Our target is a PqqD family protein from an uncultured Sphingomonas, possibly a single domain of it: MRISEDTLFARATSLLEAEVDDELVALDVKLGKCFGFNPVATSTWKLLAQTRSFAELRRELMEEYEVNAERCTEELAALLHELVETGLAEQVEAAADAR

Our starting binder is a nanobody, numbered sequentially along its chain: EVQLVESGGGLVQAGDSLRLSCTASGRISAGYSMAWFRQAPGKEREFVSVISLSGGGTDYADSVRGRFSISADSAKNTVYLQMNSLKPEDTAVYYCAVRQRSTGLLRRDADDYDHWGQGTQVTVSS

Predicted complex (target, then binder):
């Protein structure tokens, strides 16, 4: 999967989310799998309540955390790749129809 | 290659505490997570706890939540499992595992882990 500044991401499935001892835990009911989310993953997941570009996600995360752009780019790309690979998120096809 | 060495196991009485450690060496990616699993005789290996070395974050199996605490010393590539209020049901071989290129998504499935230690025995007598 190749990610550019304009690559769009969205949630691919609905999760049952719960906070347990200040940790976000989510259950994919269809697969019966539980996932833990660290703070950055939690913030990213919340932003994906709407379709977002890579650039938008990075900007929002850098405003929330004190992290340089290079590190944020690397870590965010890895997180998004994993969210897509696990089926929690999807890369949304940009509108190709100019009409 | 990644190698994992567990230590700290032993024989204790119910109610006692133990601290396990696991040190990773070899070619480790910049972001990784380390987990503890355990296997009692005649039972399937089960998830115990995980910590992310990529940005923090921990997760625990319900059976140990509140009694066990996972922590890390990233400078030493070492994680610790503090096990308090031990019960005979906690008797098992405890295995350390590493998932490389880990993100903030914490995994509970053993199949998601790349490398495993040889295990350390914890025995809790009543």
């Amino acid at each position: 999967m190749r990610i550019s500044e304009d690559t769009l991401f969205a949630r691919a499935t609905s999760l049952l989310e719960a906070e347990v001892d200040d940790e976000l835990v989510a259950l994919d009911v269809k697969l019966g799998k539980c996932f833990g989310f660290n703070p950055v993953a939690t913030s990213t997941w919340k932003l994906l309540a709407q379709t977002r570009s890579f650039a938008e996600l990075r900007r929002e995360l850098m405003e929330e955390y004190e992290v340089n752009a290079e590190r944020c780019t690397e870590e965010l790309a890895a997180l998004l790749h994993e969210l897509v690979e696990t089926g929690l998120a999807e890369q949304v096809e940009a509108a190709a129809d100019a009409r | 290659e990644v190698q994992l060495v567990e230590s700290g196991g032993g024989l204790v009485q119910a109610g006692d505490s133990l601290r396990l450690s696991c040190t990773a060496s070899g070619r480790i990616s910049a972001g990784y997570s380390m987990a503890w699993f355990r296997q009692a005789p005649g039972k399937e290996r089960e998830f115990v706890s995980v910590i992310s070395l990529s940005g923090g974050g921990t997760d625990y199996a319900d059976s140990v939540r509140g009694r066990f605490s996972i922590s890390a010393d990233s400078a030493k590539n070492t994680v610790y499992l503090q096990m308090n209020s031990l019960k005979p049901e906690d008797t098992a071989v405890y295995y350390c595992a590493v998932r490389q290129r880990s993100t903030g998504l914490l995994r509970r499935d053993a199949d998601d882990y790349d490398h495993w230690g040889q295990g350390t025995q914890v025995t809790v007598s009543s």

The site on the target combines strands, carrying Glu23 and Lys33 through Phe37, with a loop at Asn38 and a helical face around Glu82. The binder's CDR3 spans these features, while its CDR2 and framework approach Glu23. Every structure and outcome here reflects how a computer model sees the interface, and none comes from the lab. We begin with this nanobody as the working design.

## Design 1: Arg107

We change arginine 107 to asparagine. In CDR3, the arginine rests against the target's Phe35 and Glu82 and forms a salt bridge with the latter. The prediction: probably a worse binder. The model cannot place it reliably. Asparagine is short and neutral, so it likely cannot replace that charge pairing.

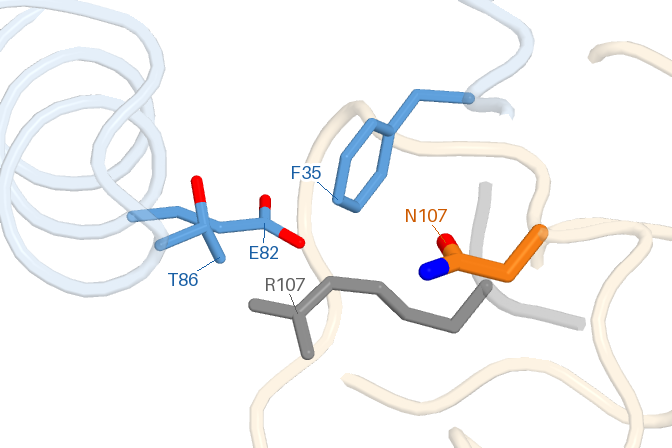
Arginine 107 to asparagine near Phe35, Glu82 and Thr86, with the old side chain gray, the new one orange and target residues blue. Only one of the repeated predictions is pictured each time, with dashes for its possible hydrogen bonds; the text follows the consensus of the predictions, so the two can differ.

## Design 2: Gly55

Next is glycine 55 to asparagine, in CDR2, where the glycine only grazes the target's Asn38 and Pro39. The prediction places this below the working design. No dependable binding geometry emerges, and such faint original contacts do little to explain why.

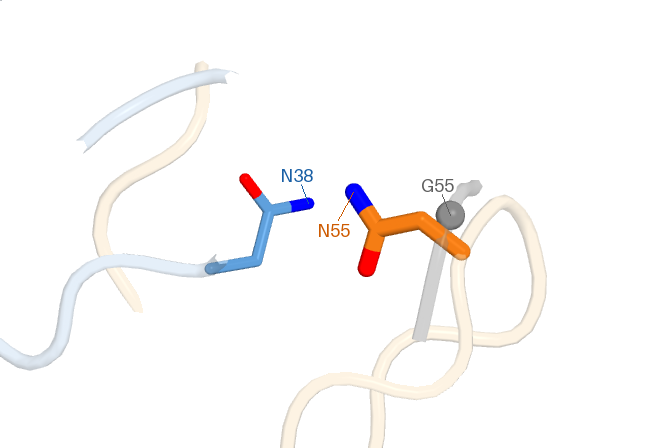
Glycine 55 to asparagine beside the target's Asn38, overlaid on the earlier pose.

## Design 3: Leu105

Consider leucine 105 to glycine. This CDR3 leucine nestles among the target's Phe35, Phe37, Glu82, Leu83 and Leu88. Predicted affinity is lowered. The binder's placement becomes uncertain, plausibly because removing the side chain leaves a largely hydrophobic pocket empty.

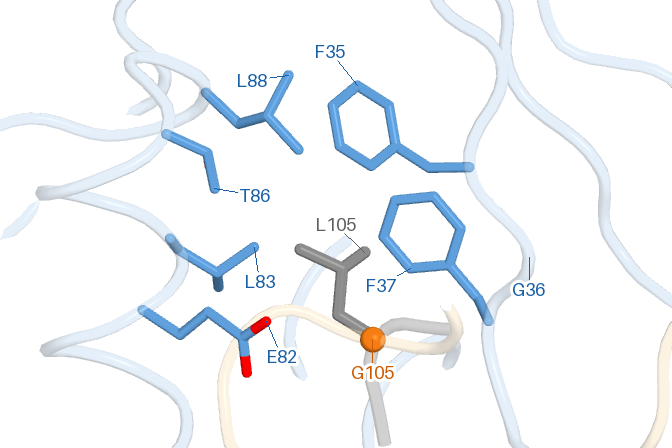
Leucine 105 to glycine among the target's Phe35, Phe37, Leu83 and Leu88, overlaid on the earlier pose.

## Design 4: Leu105

At the same pocket, we change leucine 105 to arginine. Compared with the working design, this binder shows a predicted loss of affinity. Its pose is unresolved. Although the target's Glu82 is nearby, burying a charge among phenylalanines and leucines is probably costly.

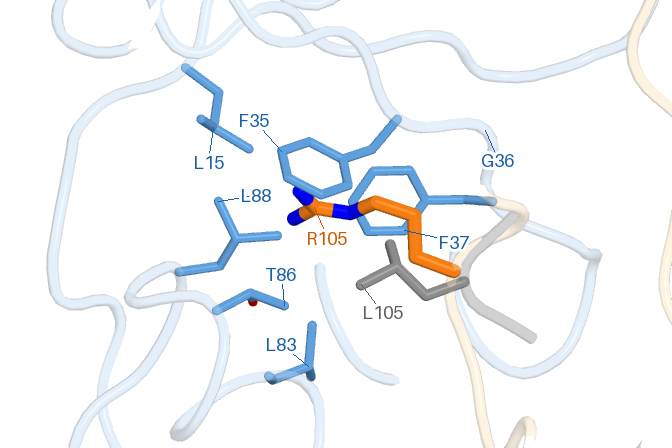
Leucine 105 to arginine near the target's Phe35, Phe37, Leu83 and Leu88, overlaid on the earlier pose.

## Design 5: Gly57

Back in CDR2, we try glycine 57 to asparagine. The glycine just brushes the target's Asn38. There is reason to expect weaker binding. The model settles on no trustworthy arrangement. Perhaps this turn needs glycine's backbone freedom, though the contacts cannot tell us.

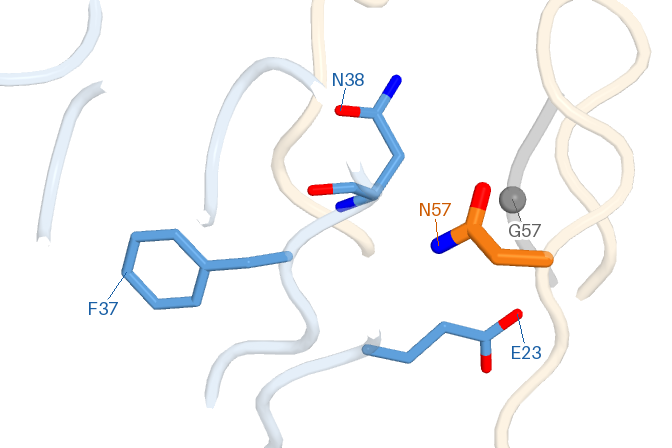
Glycine 57 to asparagine, with the target's Glu23, Phe37 and Asn38.

## Design 6: Gly57

Now we change glycine 57 to phenylalanine, at that same glancing contact with Asn38. This is probably a worse binder, by prediction. Again the pose is uncertain. With polar and aromatic replacements faring alike, limited room or backbone strain is a reasonable guess.

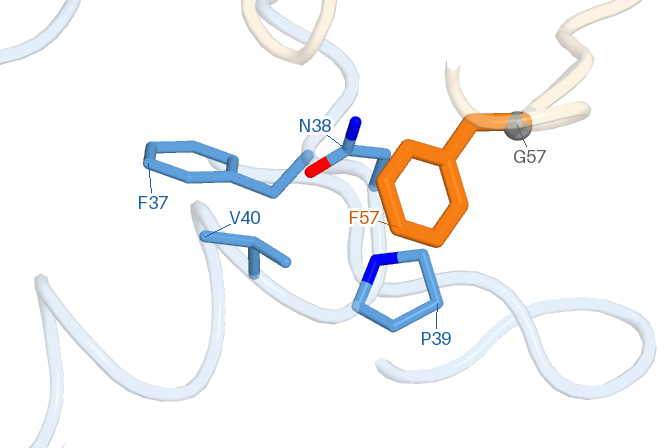
Glycine 57 to phenylalanine near the target's Phe37, Asn38 and Pro39, overlaid on the earlier pose.

## Design 7: Gly104

We turn to glycine 104 to serine, in CDR3. The glycine's backbone hydrogen-bonds to the backbone of the target's Asn38. The model ranks the variant beneath the working design. It cannot dock the binder with confidence. Where backbones meet so closely, even a small side chain may disturb the fit.

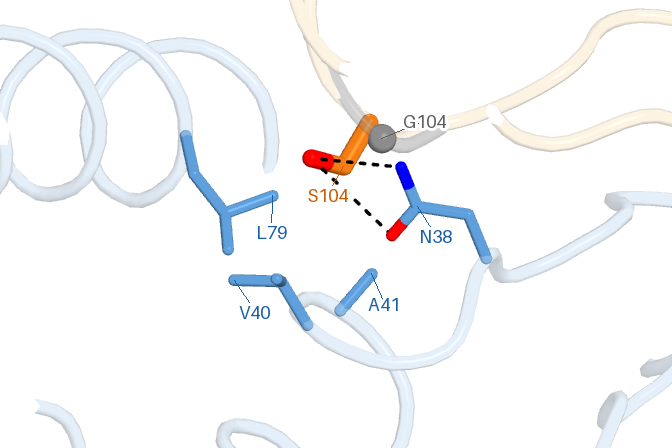
Glycine 104 to serine, with the target's Asn38, Ala41 and Leu79.

## Design 8: Leu106

Consider leucine 106 to aspartate. This CDR3 leucine lies against the target's Gly36, and their backbones share a hydrogen bond. Computed affinity falls. No clear pose remains. Aspartate could in principle keep the backbone bond, so the likely cost is putting a charge where leucine covers the strand.

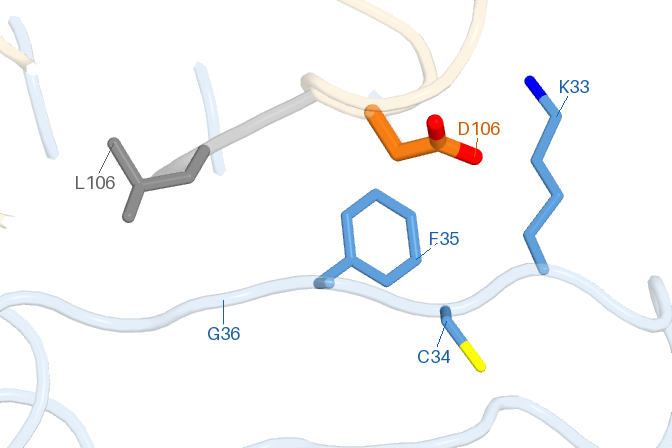
Leucine 106 to aspartate beside the target's Lys33 through Gly36, overlaid on the earlier pose.

## Design 9: Arg108

Further along CDR3, we change arginine 108 to isoleucine. The arginine leans on the target's Cys34. The resulting binder shows a modelled loss of affinity. Its position is poorly defined. A short, branched side chain may lack the necessary reach, but the Cys34 contact alone is a thin explanation.

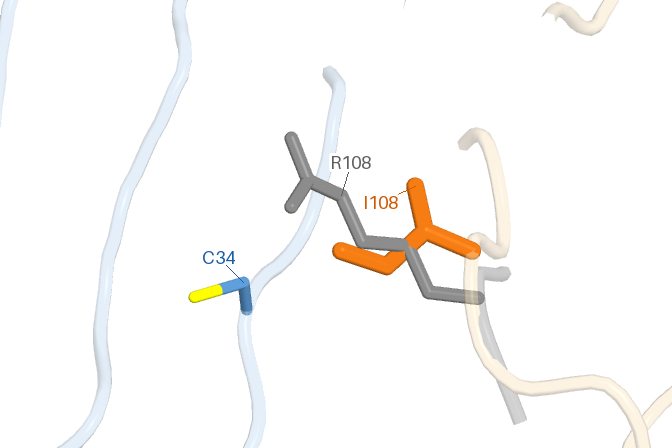
Arginine 108 to isoleucine beside the target's Cys34.

## Design 10: Gly104

Here the edit is glycine 104 to alanine, at the backbone hydrogen bond with the target's Asn38. We can expect binding to weaken. The model again offers no reliable placement. Alanine adds only a methyl group, which suggests that having a side chain at all is the difficulty.

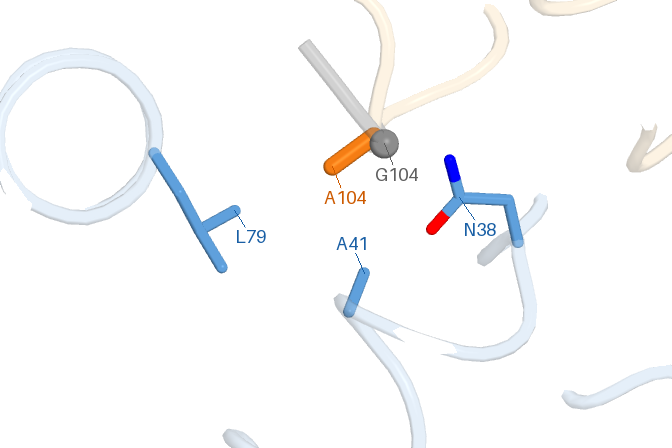
Glycine 104 to alanine, with the target's Asn38, Ala41 and Leu79.

## Design 11: Leu106

We change leucine 106 to glycine, removing the side chain that lies over the target's Gly36. The prediction is a probable step down in binding. The pose is in doubt. Like aspartate, glycine provides no hydrophobic cover, and it may also loosen the backbone that pairs with the strand.

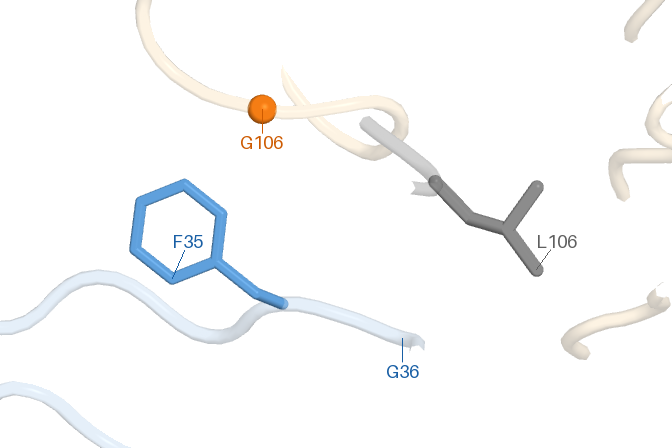
Leucine 106 to glycine near the target's Phe35 and Gly36, overlaid on the earlier pose.

## Design 12: Thr58

In CDR2, we try threonine 58 to valine. The threonine hydrogen-bonds to the target's Glu23. The prediction puts this about level with the working design, so we keep threonine. Valine has a similar shape without the hydroxyl and only skims Glu23. That hydrogen bond apparently contributes little.

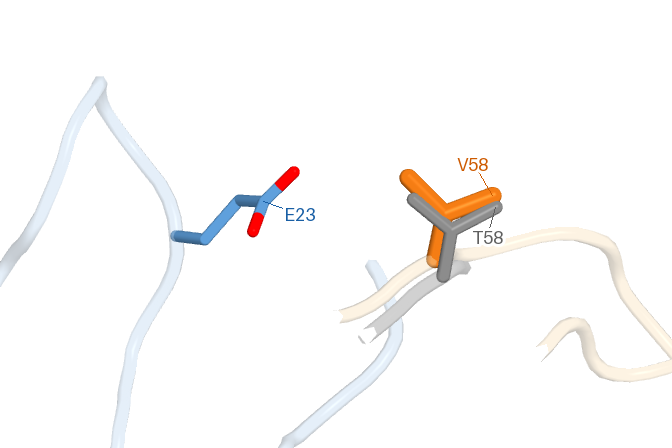
Threonine 58 to valine beside the target's Glu23.

## Design 13: Leu105

Consider leucine 105 to phenylalanine, in the pocket lined by the target's Phe35, Phe37, Leu83 and Leu88. Predicted affinity drops. The model finds no convincing way to seat the binder. Together with glycine and arginine, this suggests the pocket selects for size and shape as well as hydrophobicity.

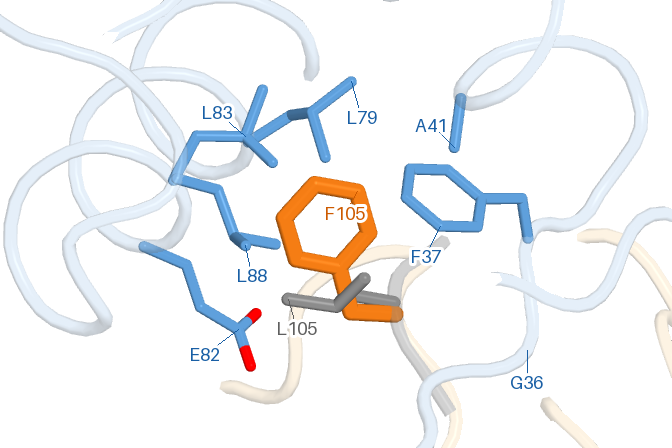
Leucine 105 to phenylalanine near the target's Phe37, Leu79, Leu83 and Leu88, overlaid on the earlier pose.

## Design 14: Asp59

Next comes aspartate 59 to glycine. This CDR2 aspartate sits close to the target's Glu23, another negative charge. The edited binder shows a large predicted gain in affinity and becomes the working design.

Glycine itself hardly meets Glu23. Around it, however, the binder's Tyr60 gains a backbone hydrogen bond to Glu23, and Arg108 gains a salt bridge with it. Thr58 loses its hydrogen bond, and Arg107 comes near the target's like-charged Lys33. The likely reason for the gain is that removing the repulsion lets better partners gather around Glu23.

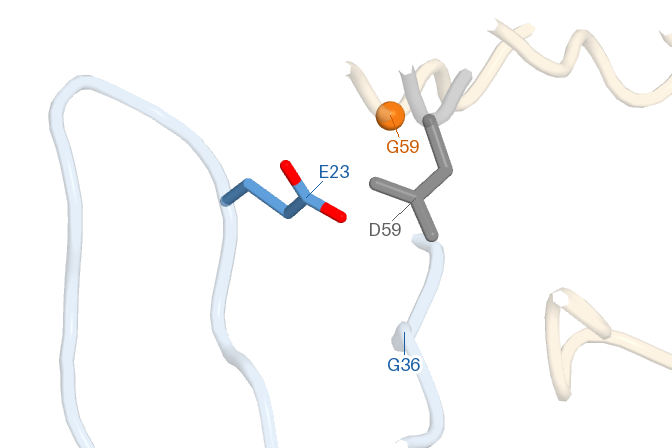
Aspartate 59 to glycine, with the target's Glu23 and Gly36.

## Design 15: Gly55

With Gly59 in place, we change glycine 55 to phenylalanine, where the glycine has only fleeting contact with the target's Asn38 and Pro39. There is reason to expect stronger binding, and we carry this edit forward.

Phe55 lies against Glu75 on the target's helix and makes a backbone hydrogen bond to Asn38, while Arg107 loses its packing against Glu82. A broad ring may cover helical surface that asparagine could not, although asparagine was tried before the edit at 59, so the comparison is imperfect.

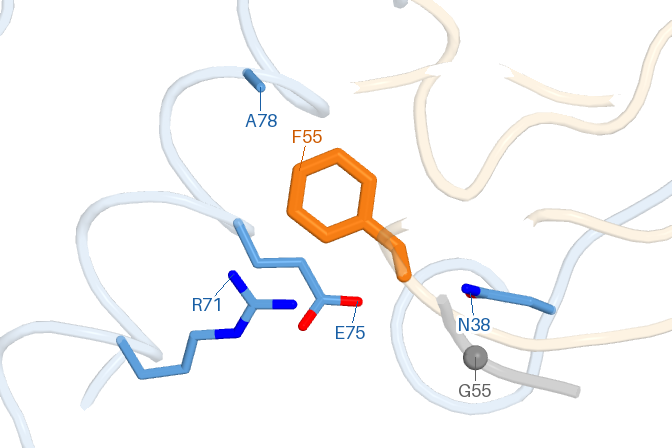
Glycine 55 to phenylalanine, with the target's Asn38, Arg71, Glu75 and Ala78.

## Design 16: Gly104

On this updated binder we revisit glycine 104 to serine, at the backbone link to the target's Asn38. The prediction: probably a poorer binder than the working design.

Serine keeps that link, touches the target's Ala41 and Leu79, and hydrogen-bonds to Glu75. But the binder's Thr103 loses contact with Leu79, and Leu105 with Leu88. The added side chain seems to gain its contacts by displacing its neighbors.

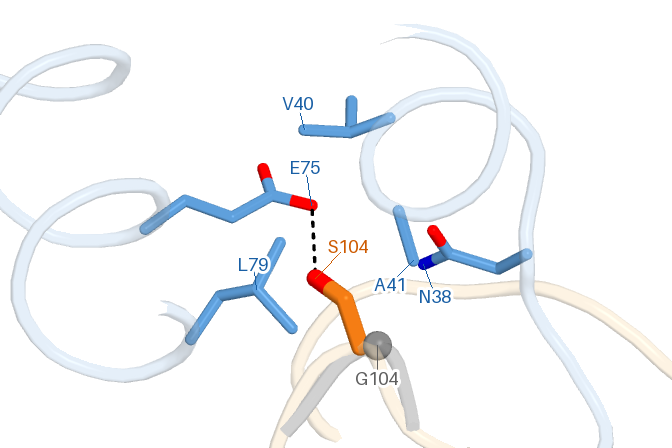
Glycine 104 to serine, with the target's Asn38, Ala41, Glu75 and Leu79.

## Design 17: Gly104

We also try glycine 104 to threonine, again where the backbone bonds to the target's Asn38. The model places it below the working design.

The Asn38 bond disappears. Threonine instead meets the target's Leu79 and hydrogen-bonds to Glu82, as does the backbone of Leu105. The binder's Arg99 loses its salt bridge with Glu82, and Thr103 leaves Ala78 and Leu79. As with serine and alanine, the loop probably cannot accommodate a side chain without shifting.

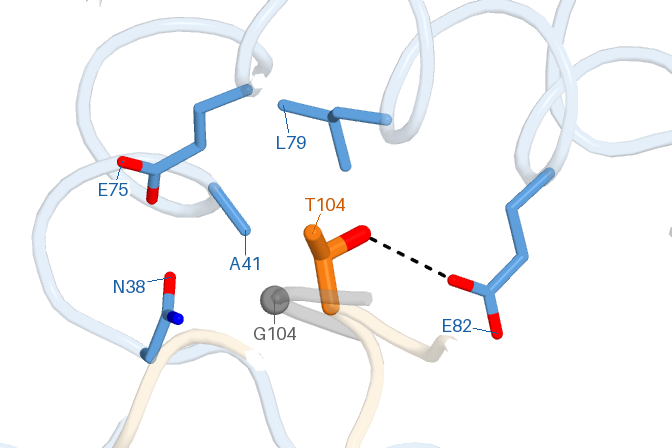
Glycine 104 to threonine, with the target's Asn38, Glu75, Leu79 and Glu82.

## Design 18: Ser102

Consider serine 102 to aspartate, at a CDR3 position with no lasting target contact. Predicted affinity rises, and this becomes the working design.

Aspartate only grazes the target's Ala78. Elsewhere, the binder's Phe55 gains contact with Glu74 and Ala78, and Arg101 settles against Glu82, while Phe55 gives up its bond to Asn38 and Thr103 leaves Leu79. The effect looks indirect, perhaps a reshaping of the loop, and the aspartate's own contacts do not explain it.

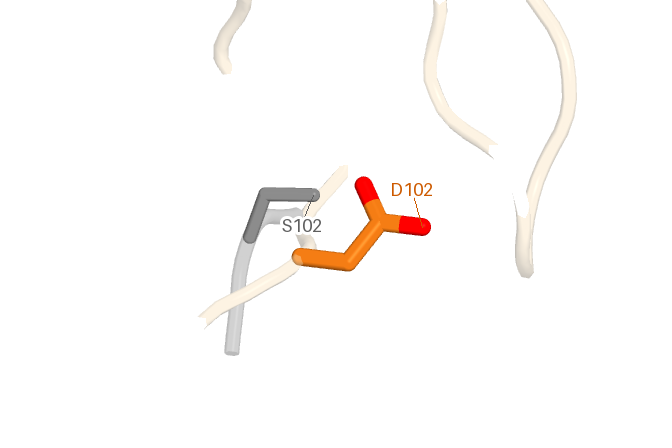
Serine 102 to aspartate, with no target residue close enough to draw.

## What this target wants

The best design overall carries glycine 55 to phenylalanine, aspartate 59 to glycine and serine 102 to aspartate. It is predicted to bind far better than the start, with a confidently modelled interface.

Its sequence is: EVQLVESGGGLVQAGDSLRLSCTASGRISAGYSMAWFRQAPGKEREFVSVISLSFGGTGYADSVRGRFSISADSAKNTVYLQMNSLKPEDTAVYYCAVRQRDTGLLRRDADDYDHWGQGTQVTVSS

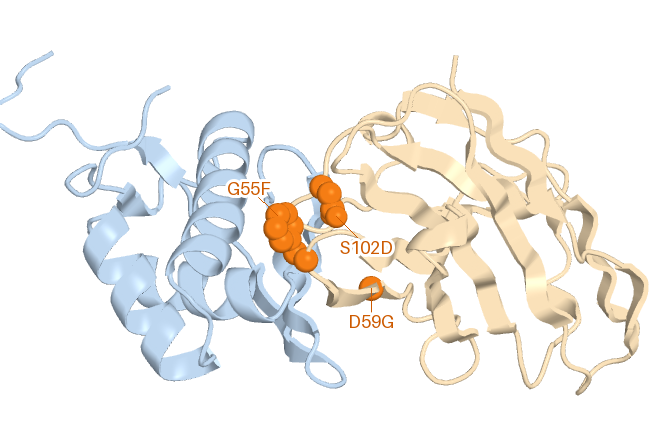
The final complex, with the target pale blue, the binder pale orange and the changed side chains as orange spheres.

The predictions favor an intact CDR3 core: glycine at 104 for the close backbone approach to the target's Asn38, leucine at 105 to fill the hydrophobic pocket, and leucine at 106 over Gly36. Around that core, they favor complementary charges. The binder's Arg99 and Arg107 pair with the target's Glu82, Arg101 with Glu85, Arg65 and Arg108 with Glu23, and Asp109 and Asp112 with Lys33, though of these only 107 and 108 were tested by edits.

At the edges, the predictions favor phenylalanine at 55 against the helix, glycine at 57 and 59, and aspartate at 102, while 58 tolerates threonine or valine. They argue against adding a side chain at 104, emptying, enlarging or charging position 105, stripping the hydrophobic cover at 106, or shortening the arginines at 107 and 108. Above all, they favor keeping the binder's negative charge away from the target's Glu23.